# An antibody Fv against an Algoriphagus DUF4258 protein

The binder covers a largely helical surface, with adjoining loops, on a DUF4258 domain-containing protein from Algoriphagus. All structures and outcomes here are computed, with nothing measured in a lab.

Target: MNQKAFEKIRKIAFNALEPVDRESLTESWEDAVVKESENQFLVTFKTFEDLIKGPLTVLIDKKTKEVLMIQPRG

Starting design: VH: EVQLVESGGGLVQPGGSLRLSCAASGFTLSKYDMHWVRQAPGKGLEWVAYITATRRTTSYADSVKGRFTISADTSKNTAYLQMNSLRAEDTAVYYCARELSRYYGALDYWGQGTLVTVSS VL: DIQMTQSPSSLSASVGDRVTITCRASQSINNDLAWYQQKPGKAPKLLIYSASRLQSGVPSRFSGSRSGTDFTLTISSLQPEDFATYYCQQSLDLSYTFGQGTKVEIK

Binder residues are marked HC (heavy chain) or LC (light chain), and unmarked residues belong to the target. Numbering is sequential along each chain, not an antibody scheme. Each mutant is made from and compared with the running best, initially the starting design.

## HC Y103K + LC D93R

What does this pair do to affinity?

Prediction: It lowers it sharply. HC Y103 only grazed R22, while LC D93 in CDR-L3 lay against K8 and I12. The mutant cannot be placed reliably, but new positive charges near lysine and arginine plausibly cause repulsion.

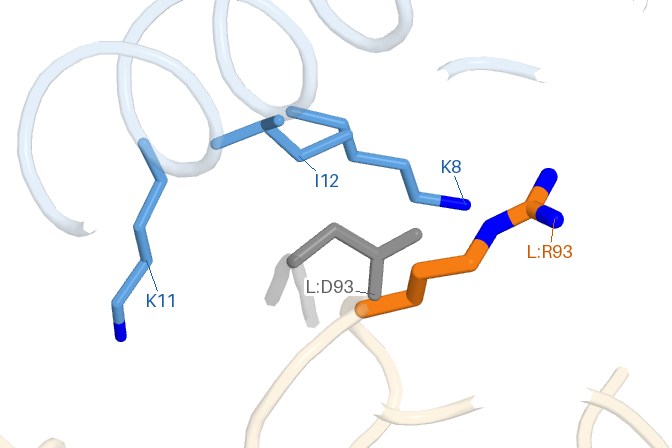
LC D93R near target K8, K11 and I12, with the old side chain gray, the new one orange and target residues blue. Only one of the repeated predictions is pictured each time, with dashes for its possible hydrogen bonds; the text counts only contacts that most of the models share.

## HC Y104M + LC D93E

Does this mutant improve binding?

Prediction: No, it is a large regression. HC Y104 in CDR-H3 rested on N15 and R22, and methionine lacks its flat ring. LC D93E keeps the charge but adds length. No dependable pose emerges to show which matters.

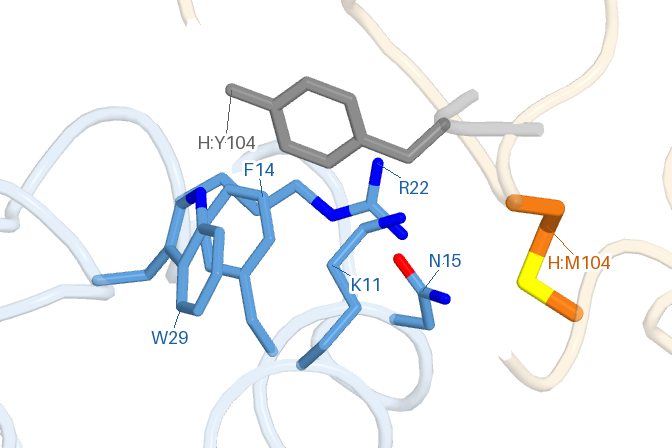
HC Y104M, laid onto the earlier design's pose, near target F14, N15 and R22.

## HC T52S + HC S101Q

How do these mutations affect the favourability of binding?

Prediction: It goes up. HC S52 in CDR-H2 keeps threonine's hydrogen bond to E30 but no longer presses against it. HC position 101 makes no lasting contact either way. HC T57 gains W29 and HC E99 pairs with K11, though the LC R66 salt bridge to E66 goes. Shedding a methyl group may let the loop settle. This becomes the running best.

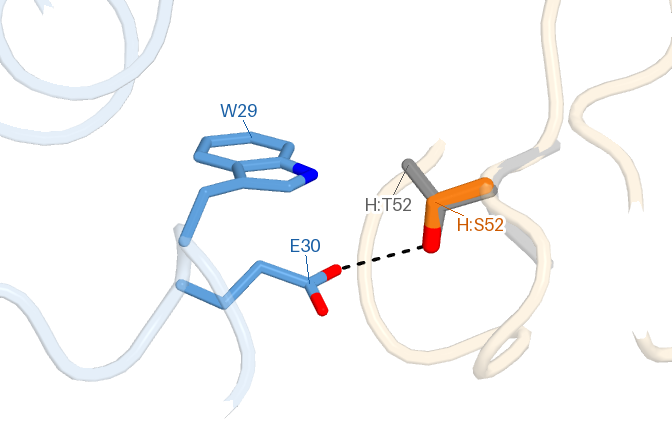
HC T52S beside target W29 and E30.

## HC D33E + HC S52T

What happens to affinity with these mutations?

Prediction: It drops. HC D33 in CDR-H1 hardly reached K11; the longer glutamate forms a salt bridge with it and a hydrogen bond to W29. However, HC T52 now leans on W29 and E30, and HC T57 loses its packing on E7 and W29, which suggests crowding.

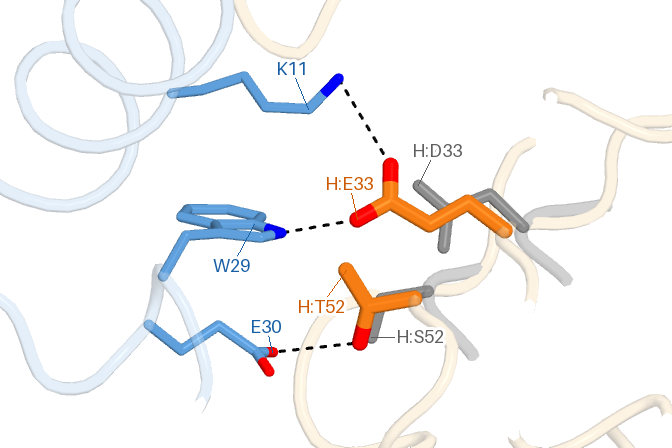
HC S52T and HC D33E with target K11, W29 and E30.

## HC S52T + HC T57S

Is this mutant a better binder?

Prediction: No, a far worse one. HC T52 again presses on E30. HC S57 retains the backbone hydrogen bond to E30 and adds one to E7, but loses threonine's side-chain bond to E30 and its packing on E7 and W29. The methyl group seems better placed at HC 57 than at HC 52.

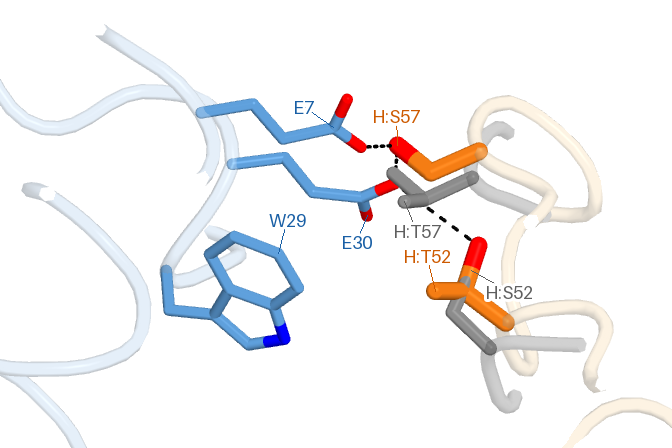
HC T57S and HC S52T with target E7, W29 and E30.

## HC R102Y + LC S28D

Does binding become more or less favourable?

Prediction: Much less. HC R102 in CDR-H3 touched P19, bonded to R22 through its backbone and paired with E23; tyrosine merely rests on E23. In CDR-L1, LC D28 loses serine's contact with E66, possibly through repulsion between acids.

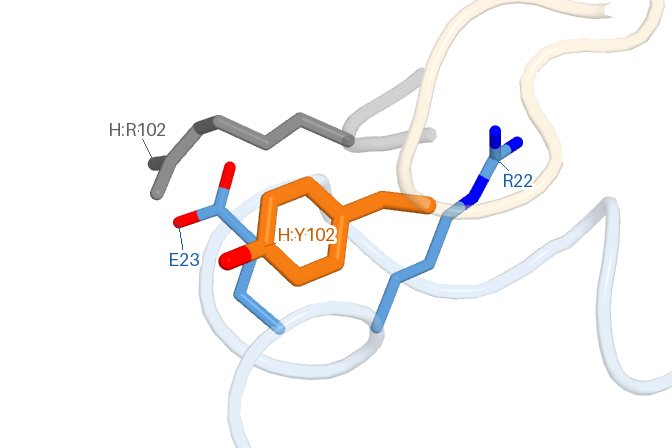
HC R102Y near target R22 and E23, with the old binder laid onto the new pose.

## HC T57D + LC L94Q

What is the effect on affinity?

Prediction: It falls steeply. HC T57 bonded to E30 and, like LC L94, packed against E7 and W29. The mutant's placement is uncertain, but an acid between glutamates and the loss of a hydrophobic leucine are both plausible liabilities.

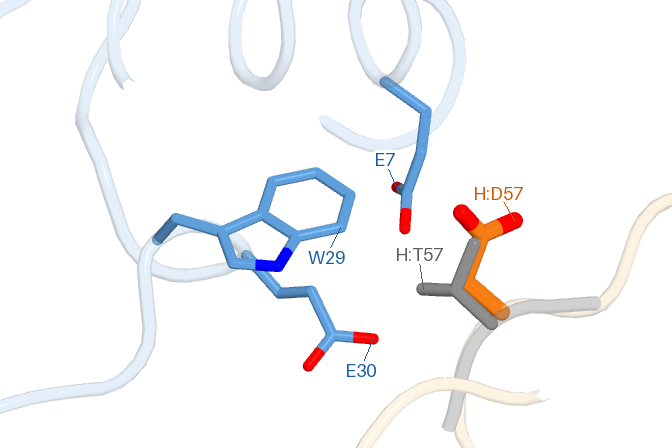
HC T57D near target E7, W29 and E30.

## HC Y104F + LC D93N

Do these mutations improve binding?

Prediction: No, they weaken it. Without its hydroxyl, the HC 104 ring shifts from F14 to P19 while staying on R22. LC N93 still touches K8 and I12 but offers the lysine no negative charge. Either loss could be responsible.

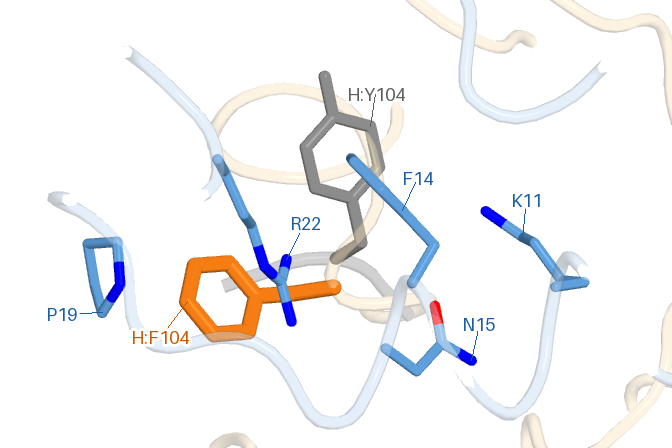
HC Y104F among target F14, P19 and R22.

## HC D33E + LC S95I

How does the favourability of binding respond?

Prediction: It rises. HC E33 again reaches K11 and W29, this time with HC S52 retained, and HC Y50 gains packing on K11. LC I95 brushes K8, where serine had no stable contact. The salt bridge is a likely contributor, though not isolated. Both mutations join the running best.

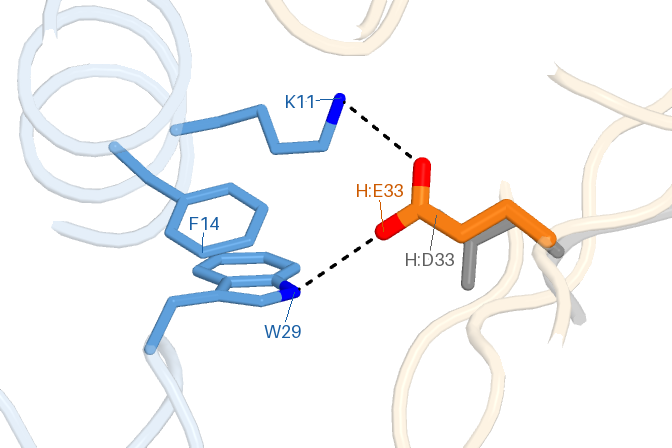
HC D33E with target K11, F14 and W29.

## HC Y50G + HC R102G

What do these glycines do to affinity?

Prediction: They lower it. HC G50 gives up the ring that lay against K11, and HC E33 loses its bond to W29. HC G102 keeps the backbone bond to R22 but leaves P19. Lost packing and floppier loops could both contribute.

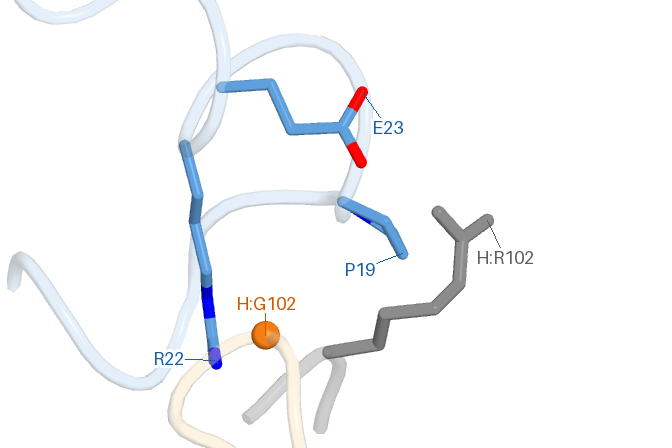
HC R102G near target P19, R22 and E23.

## LC L94I + LC Y96F

Is this mutant an improvement?

Prediction: No, binding is about the same. LC I94 still covers E7, K8 and K11, though not W29. LC F96 cannot make tyrosine's hydrogen bond to K11, which appears dispensable, perhaps because HC E33 also engages that lysine. The running best stays.

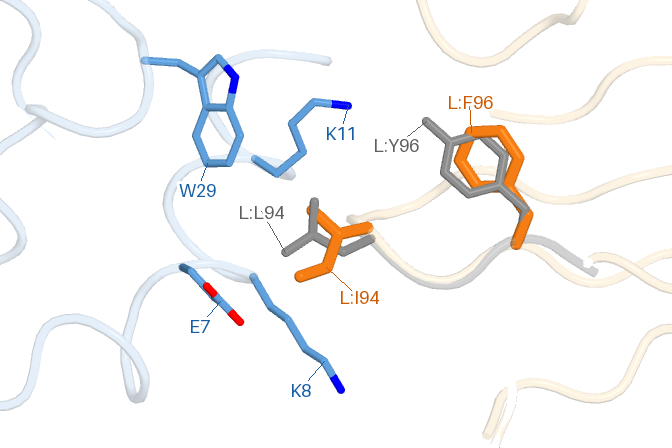
LC L94I and LC Y96F with target E7, K8, K11 and W29.

## HC E99H + LC D93T

How is the favourability of binding affected?

Prediction: It goes down greatly. HC H99 skims K11 as the glutamate did, and LC T93 stays on K8 and I12, so their contacts explain little. Removing negative charge near these lysines is a plausible cause.

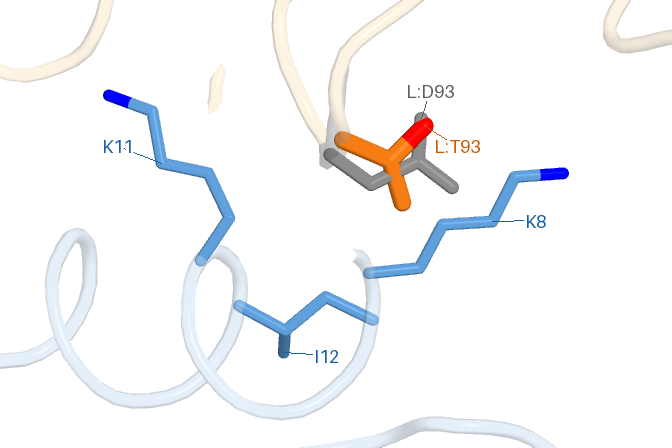
LC D93T near target K8, K11 and I12.

## HC T57I + LC L92F

Where does affinity go with this pair?

Prediction: Far down. HC I57 packs against E7, W29 and E30 but loses threonine's hydrogen bonds to E30. In CDR-L3, LC F92 keeps leucine's contacts with I12 and N15 and adds K65. Extra bulk apparently cannot replace the polar bonds.

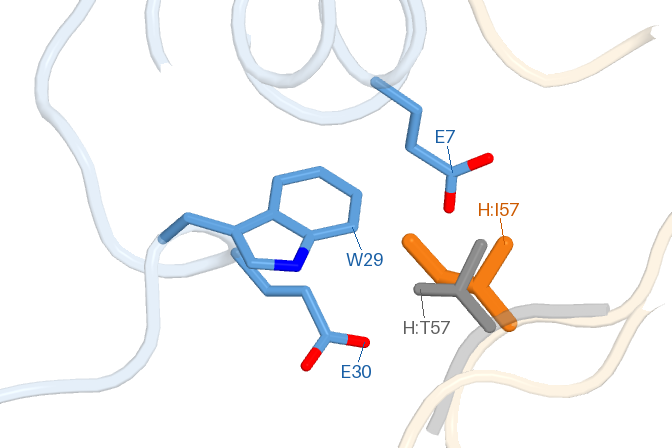
HC T57I with target E7, W29 and E30.

## HC Y50V + HC R56L

Does this pair strengthen binding?

Prediction: No, it is a major setback. HC V50 falls short of K11, which tyrosine covered. In CDR-H2, HC R56 lay along E30 and paired with D31; leucine scarcely meets E30 and has no charge to offer this acidic patch.

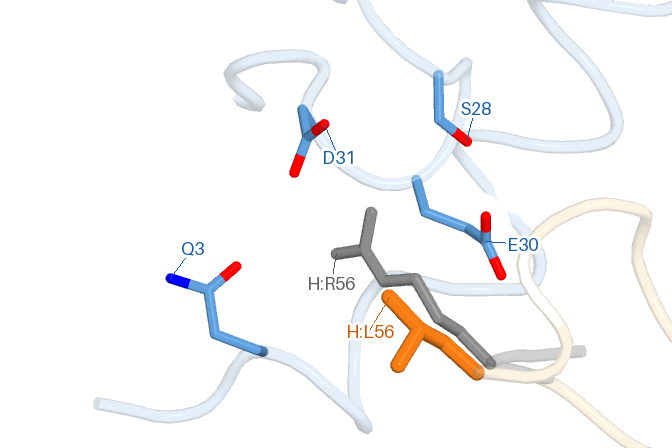
HC R56L near target E30 and D31.

## HC L100D + LC D32G

Is binding more favourable with these mutations?

Prediction: Yes, it is. HC D100 just reaches R22, where leucine made no consistent contact, and LC G32 drops aspartate's faint contact with N15. HC Y103 moves from P19 to A16 and E18, and HC Y104 leaves F14 and gains a backbone-to-backbone hydrogen bond with N15. Glycine may make room for CDR-H3 to resettle. The mutant becomes the running best.

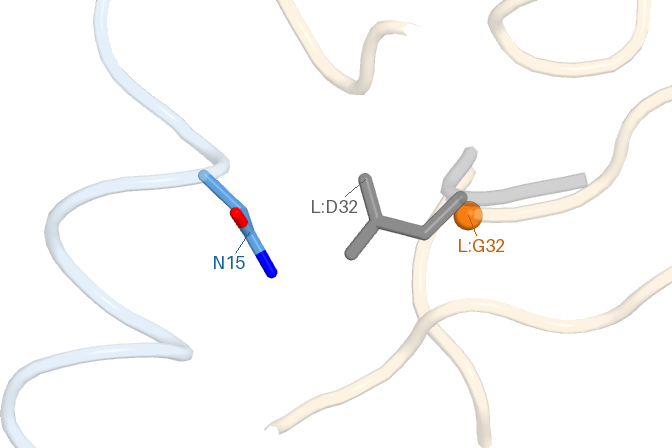
LC D32G beside target N15.

## The resulting design

The overall best carries HC D33E + HC T52S + HC L100D + HC S101Q + LC D32G + LC S95I. It is predicted to bind far better than the start, with a confidently modelled interface.

Sequence: VH: EVQLVESGGGLVQPGGSLRLSCAASGFTLSKYEMHWVRQAPGKGLEWVAYISATRRTTSYADSVKGRFTISADTSKNTAYLQMNSLRAEDTAVYYCAREDQRYYGALDYWGQGTLVTVSS VL: DIQMTQSPSSLSASVGDRVTITCRASQSINNGLAWYQQKPGKAPKLLIYSASRLQSGVPSRFSGSRSGTDFTLTISSLQPEDFATYYCQQSLDLIYTFGQGTKVEIK

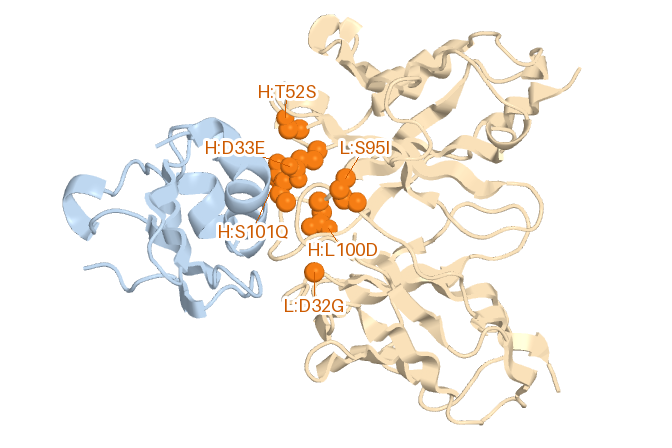
The whole final complex, with the target pale blue, the binder pale orange and side chains that differ from the start as orange spheres.

## What does this target want from a binder?

Since mutations came in pairs, individual preferences are inferences. Around K8 and K11, the predictions favor acids at HC 33, HC 99 and LC 93, an aromatic ring at HC 50 and an aliphatic residue at LC 94. Every mutant replacing LC D93 fares worse, even with glutamate.

At W29, E30 and D31, they favor small hydroxyl side chains (HC S52, HC T54, HC T57) alongside the positive HC R56. Around N15 to R22, they favor HC Y103 and HC Y104, with backbone hydrogen bonds from CDR-H3 and CDR-L3. Near E66, the best design keeps the neutral, polar LC S28 and LC N30 and the positive LC R66.

The predictions argue against placing like charges together, restoring threonine at HC 52, stripping the ring from HC 50, or trading the polar contacts with E30 and D31 for hydrophobic bulk.